# A nanobody against a bacterial rhodanese domain-containing protein

Target sequence: MQAPPVHQRDFIMVFRNILPLVMNLESISTEELNGILAQENVHVFDMNDSSRWQQTHIPGAQNLDPNSISESDLNADKNSTLVFYCSNPMCRKAPNAAKKVKGMGFNDVRVLSAGITGWMSDGYEVEAA

Starting nanobody (both chains are numbered sequentially): QVQLQESGGGLVQPGGSLRLSCAASGLTGRLIYMGWFRQAPGKEREFVAMIYWSDGSTDYADSVKGRFTISRDNGKNTVYLQMDSLKPEDTAVYYCAALEVSSSGTITRRGRMSWGQGTQVTVSS

Predicted starting complex, target first:
Amino acid sequence: MQAPPVHQRDFIMVFRNILPLVMNLESISTEELNGILAQENVHVFDMNDSSRWQQTHIPGAQNLDPNSISESDLNADKNSTLVFYCSNPMCRKAPNAAKKVKGMGFNDVRVLSAGITGWMSDGYEVEAA
Amino acid sequence: QVQLQESGGGLVQPGGSLRLSCAASGLTGRLIYMGWFRQAPGKEREFVAMIYWSDGSTDYADSVKGRFTISRDNGKNTVYLQMDSLKPEDTAVYYCAALEVSSSGTITRRGRMSWGQGTQVTVSS
Repeated sequence: MQAPPVHQRDFIMVFRNILPLVMNLESISTEELNGILAQENVHVFDMNDSSRWQQTHIPGAQNLDPNSISESDLNADKNSTLVFYCSNPMCRKAPNAAKKVKGMGFNDVRVLSAGITGWMSDGYEVEAA
Repeated sequence: QVQLQESGGGLVQPGGSLRLSCAASGLTGRLIYMGWFRQAPGKEREFVAMIYWSDGSTDYADSVKGRFTISRDNGKNTVYLQMDSLKPEDTAVYYCAALEVSSSGTITRRGRMSWGQGTQVTVSS
């Protein structure tokens, strides 16, 4: 039997994406994000509390306060890929931030619905500050 | 290699209690946290609880808040999950998890989650 590979992760992604789907937001899978994470035009924003970001975050993710995001905080051009995440698929901080940032005119805004807990559960590497 | 050994699973009636334990061995870096995830048949693995090793702070999934309590024994690198007021929807395989990051002299520290073999918890009505 095939180990839980791409096929099972695809089904998990479907269940994870209910929140962005109903909010008309683009999503990104853990596998896809891991594949593009090193690109200079990809910016990942962690919406979790600063103390939690310091303990663990997706490699290179910048911690921003979801309640006070400004265009200058993003430090990215309008065609960059901006990815927002928080703790898990039911967390609204990242979808809410993504909706706000789309309103600022950014053309490629996505939500990692898996959050940090899904990223870790899927076996991807994390950083600590 | 971090090795994680779970124990304490079993069969209980709704409203009952169980206590899981998990001991970590083979640590070579800095332990960031230990915790518990669970997976019911046909469902995705989901976060349950974690405890951060530096300060003992905890996080819980909303579905278990007020019913489950995670705790630790620092001297033994052991984590416990006290599960009270158990419901049939808590039935799952419970996996101990630990995050260890390298202790080498890099500016950023990286690591991946390690997993135990799992222990079955069944809440039968």

The structures and binding effects described here are plausible, but they are computed, not measured.

## The CDR loops and the target's C-terminal end

Problem: What do aspartate in place of the binder's Arg30 and methionine in place of its Val101 do to affinity?

Solution: They raise predicted affinity, and this variant becomes the reference. In CDR3, Val101 only grazes the target's Ala128, whereas Met101 lies along Val126, Glu127 and Ala128. In CDR1, position 30 gives up faint contact with the target's Ala128 and Ala129, and Ile32 loosens from its Gln55. Methionine's reach may explain the gain, but neither change is tested alone.

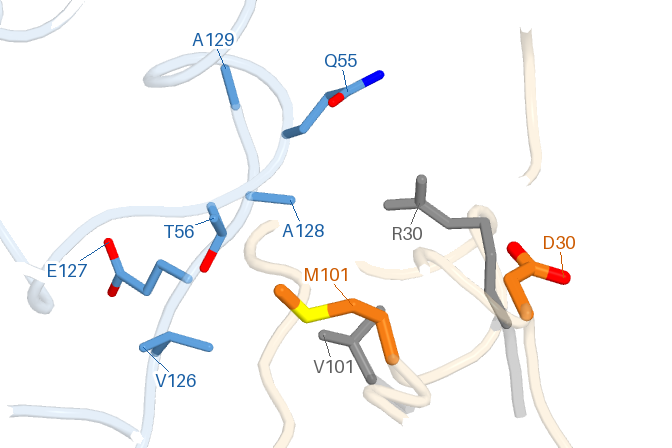
Methionine for Val101 and aspartate for Arg30 near the target's Val126 to Ala129, with old side chains gray, new ones orange and target residues blue. Here and below, any dashes link polar atoms that lie close in one sampled model; only those that persist from model to model count as bonds in the text.

Problem: Are lysine in place of Ser102, glycine in place of Ile107 and isoleucine in place of Thr108, all in the binder's CDR3, bad news for binding?

Solution: No, the prediction is good news, and all three carry forward in the new reference. Positions 102 and 107 have no lasting target contact before or after. Ile108 rests on the target's Glu127, as threonine does, and the binder's Arg109 now leans on the target's Ala128. These small differences do not clearly explain the gain.

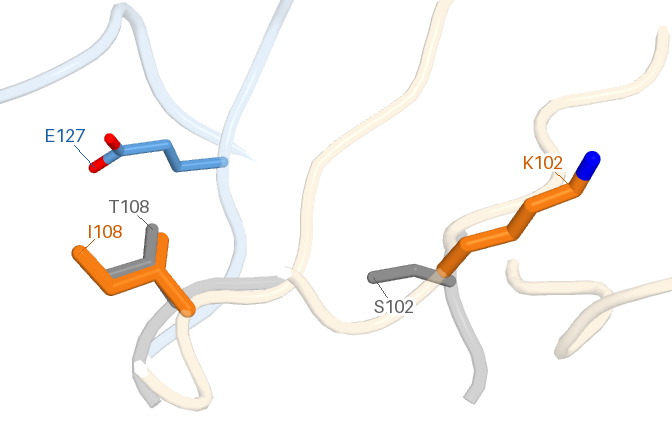
Isoleucine for Thr108 and lysine for Ser102, with the target's Glu127.

## CDR2 and CDR3 across the target's helices and strand

Problem: How does isoleucine in place of the binder's Tyr52 rate?

Solution: Most likely very harmful, by prediction. This CDR2 tyrosine lies against the target's helical Arg52 and Gln55, and with isoleucine the complex cannot be placed reliably. A flat ring probably suits these long polar side chains better than a branched aliphatic group does.

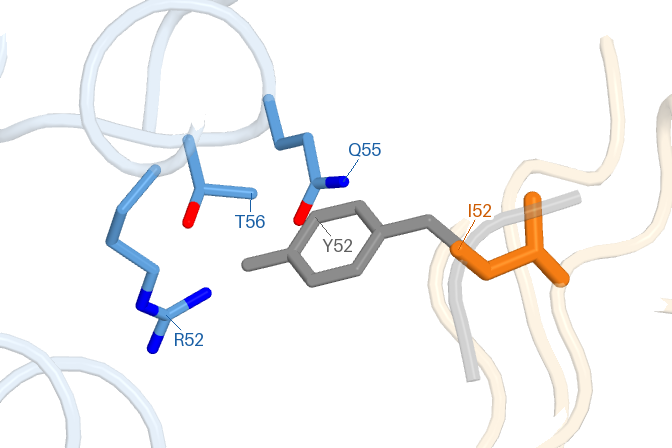
Isoleucine for Tyr52, with the target's Arg52, Gln55 and Thr56.

Problem: Is the variant with tyrosine in place of both Leu99 and Arg112 in CDR3 an improvement over the reference?

Solution: No, it is a large predicted step backward. In the reference, Leu99 meets the target's Val126, while Arg112 hydrogen-bonds to the backbone of the target's Gly123 and lies against Glu125. The variant has no dependable modelled arrangement, so crowding by either ring is only a guess.

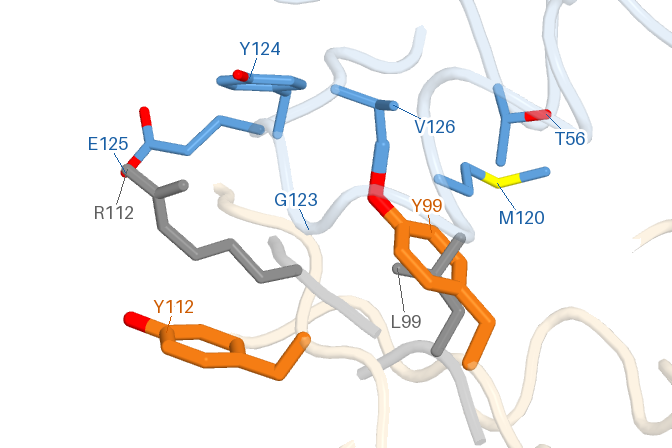
Tyrosines for Leu99 and Arg112, with the target's Met120 and Gly123 to Val126.

Problem: Do threonine in place of the binder's Ser54 and tyrosine in place of its Met101 improve binding, or are they a liability?

Solution: Neither; they are predicted to be about neutral, and the reference stays. Ser54 hydrogen-bonds to the target's Gln55, which threonine only brushes. Tyr101 keeps methionine's contacts with the target's Val126 to Ala128 and trades one with Thr56 for a hydrogen bond to the Gln55 backbone. The binder's Ile108 leaves the target's Glu127. Gains and losses may cancel.

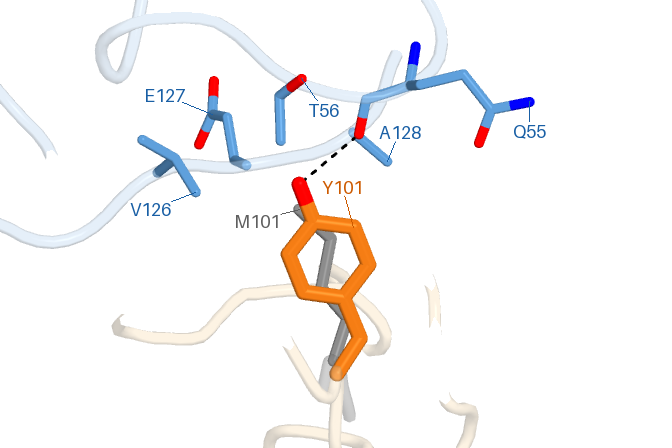
Tyrosine for Met101, with the target's Gln55, Thr56 and Val126 to Ala128.

Problem: What happens to affinity with glycine in place of the binder's Tyr52 and aspartate in place of its Leu99?

Solution: Predicted affinity falls steeply. Glycine leaves the target's Arg52 and scarcely reaches Gln55, while aspartate only skims the target's Thr56 and Val126, a nonpolar side chain ill suited to a charge. The binder's Arg45 and Ser57 also lose hydrogen bonds to the target's Ser121 and Arg52, respectively. Either change could be responsible.

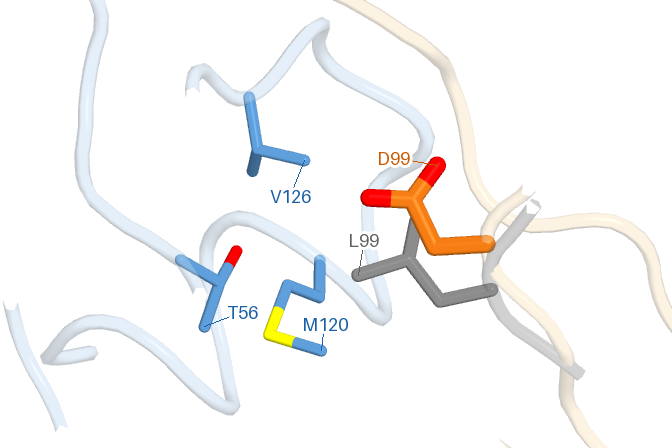
Aspartate for Leu99, with the target's Thr56, Met120 and Val126.

Problem: Is it bad news to have isoleucine in place of the binder's Leu99, proline in place of Met101 and threonine in place of Ile108?

Solution: Yes, very bad news for predicted binding. Ile99 hardly reaches the target's Val126, and Pro101 keeps none of methionine's contacts. Thr108 still meets the target's Glu127. Farther off, framework contacts rearrange and the binder's Ser57 loses its bond to the target's Arg52. Thinner nonpolar cover over Val126 is a plausible cause.

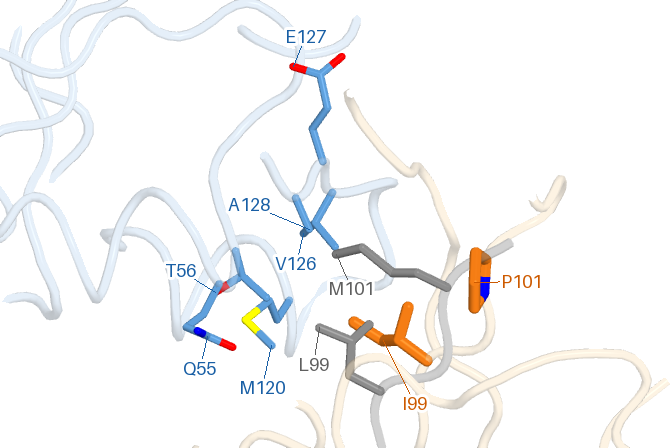
Proline for Met101 and isoleucine for Leu99, with the target's Thr56 and Val126 to Ala128.

Problem: How do valine in place of the binder's Ile32, arginine in place of Tyr52 and lysine in place of Arg112 rate?

Solution: Very harmful, the prediction suggests. Val32 loses a faint contact with the target's Gln55. The new arginine only grazes Gln55 and may be repelled by the target's own Arg52. Lys112 keeps its charge but loses the hydrogen bond to the target's Gly123 and the close fit against Glu125. The binder's Tyr33 also leaves the target's Met120. No single change can be blamed.

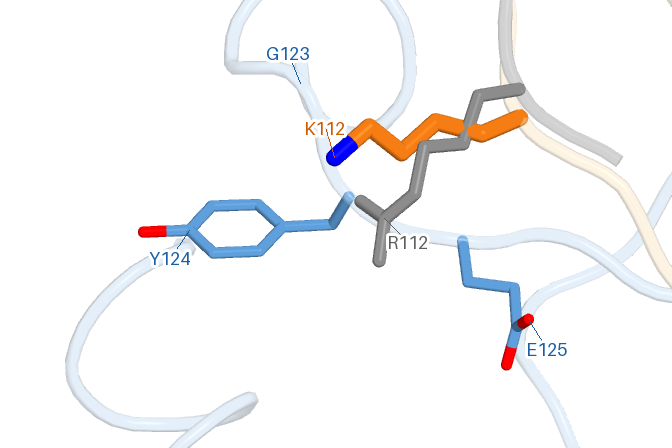
Lysine for Arg112, with the target's Gly123, Tyr124 and Glu125.

Problem: Does the variant with arginine in place of the binder's Tyr33, leucine in place of Tyr52 and serine in place of Gly111 improve on the reference?

Solution: No, it is predicted to fall far behind, with no trustworthy placement on the target. In the reference, Tyr33 touches the target's Met120, and Gly111 pairs backbone to backbone with the target's Val126, where a side chain may not fit. Losing the ring at binder position 52 could suffice, as it does with isoleucine.

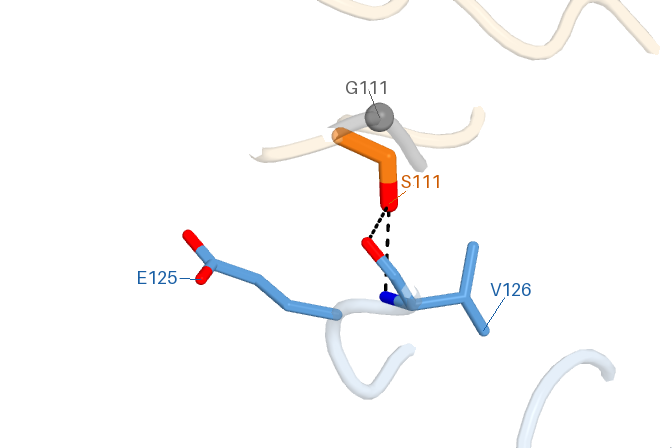
Serine for Gly111, with the target's Glu125 and Val126.

## Around the target's Arg52 and Gln55

Problem: Are tryptophan in place of the binder's Tyr52 and aspartate in place of its Ser57 a help or a liability?

Solution: A predicted liability. Tryptophan keeps tyrosine's contacts with the target's Arg52 and Gln55 and adds Thr56. Asp57, despite its complementary charge, loses serine's hydrogen bond to that arginine, and the binder's Arg45 loses one to the target's Ser121. The retained ring may limit the damage.

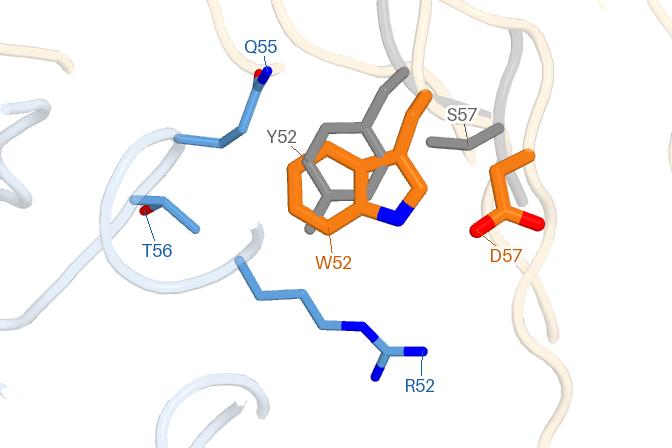
Tryptophan for Tyr52 and aspartate for Ser57, with the target's Arg52, Gln55 and Thr56.

Problem: What does histidine in place of the binder's Tyr52 do to affinity?

Solution: It reduces predicted affinity, though less than isoleucine does. Histidine still lies against the target's Arg52 and Gln55 and even hydrogen-bonds to both, so the contacts do not explain the loss. Tyrosine's broader ring may matter more than extra hydrogen bonds.

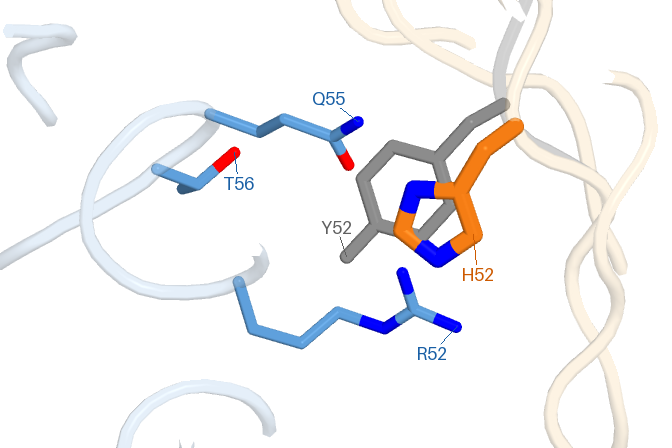
Histidine for Tyr52, with the target's Arg52, Gln55 and Thr56.

## The target's Met120 and its charged residues

Problem: Are glutamate in place of the binder's Tyr33, isoleucine in place of Arg110 and serine in place of Arg112 bad news?

Solution: Yes, predicted binding is far weaker. Glu33 exchanges contact with the target's Met120 for a hydrogen bond to Thr56. Ile110 loses arginine's salt bridge to the target's Glu127 and its close fit against Glu125, and Ser112 loses the bond to Gly123. Removing two positive charges beside these glutamates probably contributes.

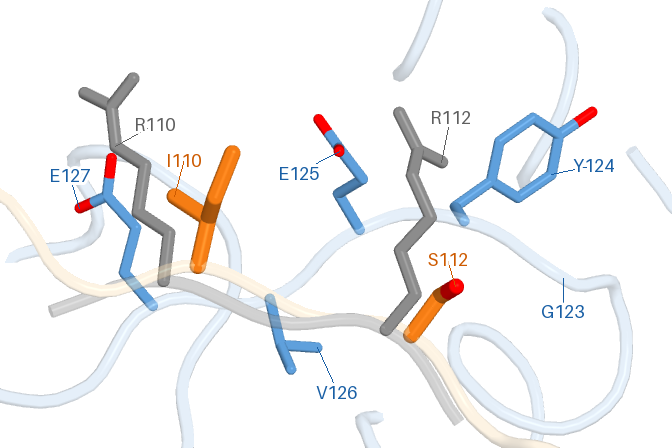
Isoleucine for Arg110 and serine for Arg112, with the target's Gly123 to Glu127.

Problem: How does isoleucine in place of the binder's Tyr33 rate?

Solution: Most likely beneficial, by prediction, and this variant becomes the reference. Tyrosine sits against the target's Met120, whereas isoleucine only brushes Met120 and Thr56. However, the binder's Met50 now settles against Met120. A smaller nonpolar side chain in CDR1 may leave room for the two methionines to meet.

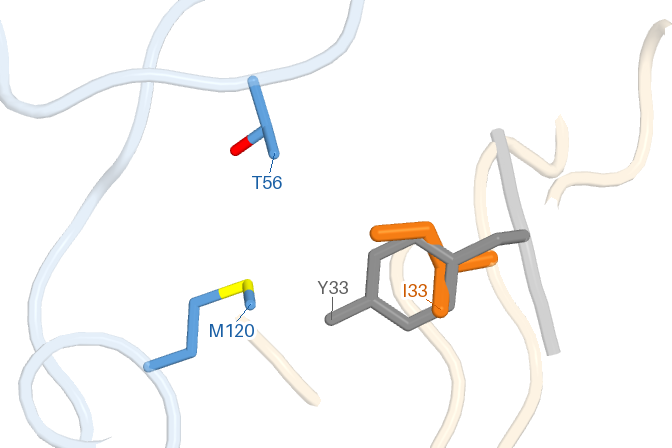
Isoleucine for Tyr33, with the target's Thr56 and Met120.

Problem: Is the variant with glutamine in place of the binder's Tyr52, tyrosine in place of Asp59 and phenylalanine in place of Gly111 an improvement?

Solution: No, it is a large predicted setback, and its position on the target is uncertain. It removes the ring beside the target's Arg52 and the aspartate that forms a salt bridge with that arginine. It also adds bulk where the binder's backbone pairs with the target's Val126. Any of these could be costly.

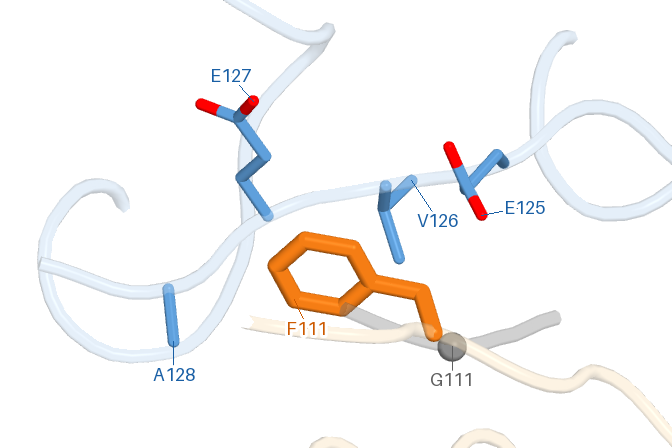
Phenylalanine for Gly111, laid onto the earlier design's pose, with the target's Glu125 to Ala128.

Problem: Does lysine in place of the binder's Asp59 improve binding, or is it a liability?

Solution: It is a severe predicted liability, and no reliable complex emerges. Asp59 in CDR2 forms a salt bridge with the target's Arg52, so reversing the charge probably turns attraction into repulsion.

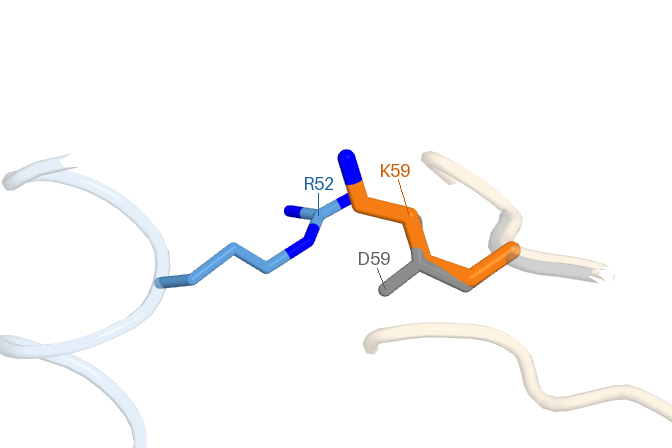
Lysine for Asp59, laid onto the earlier design's pose, with the target's Arg52.

## What this target wants from a binder

The best design carries Asp30, Ile33, Met101, Lys102, Gly107 and Ile108. It is predicted to bind far better than the start, with a confidently modelled interface.

Its sequence: QVQLQESGGGLVQPGGSLRLSCAASGLTGDLIIMGWFRQAPGKEREFVAMIYWSDGSTDYADSVKGRFTISRDNGKNTVYLQMDSLKPEDTAVYYCAALEMKSSGTGIRRGRMSWGQGTQVTVSS

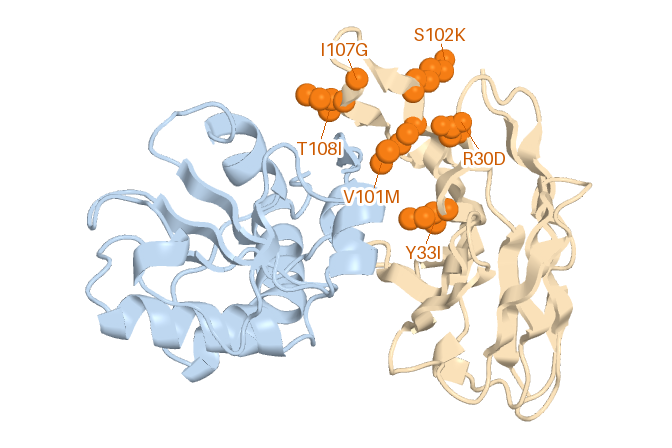
The whole final complex, with the target pale blue, the binder pale orange and side chains that differ from the start as orange spheres.

Around the target's Arg52 and Gln55, the predictions favor tyrosine at binder position 52 and a negative charge at 59, with Ser54 and Ser57 supplying hydrogen bonds. Other rings at 52 fare worse, and variants with no ring there fare far worse.

Along the target's Gly123 to Ala128, they favor leucine at binder position 99, a large side chain such as methionine at 101, glycine at 111 and arginines at 110 and 112, though this evidence comes from combined changes.

Near the target's Met120, they favor isoleucine over tyrosine at binder position 33, with Met50 and Met113 making contact. Framework residues, left unchanged throughout, complete the modelled interface, including a salt bridge from the binder's Glu44 to the target's Arg16.

The predictions argue most directly against losing Tyr52 or putting a positive charge at 59, and more tentatively against thinning the cover over the target's Val126 or removing the arginines beside its glutamates.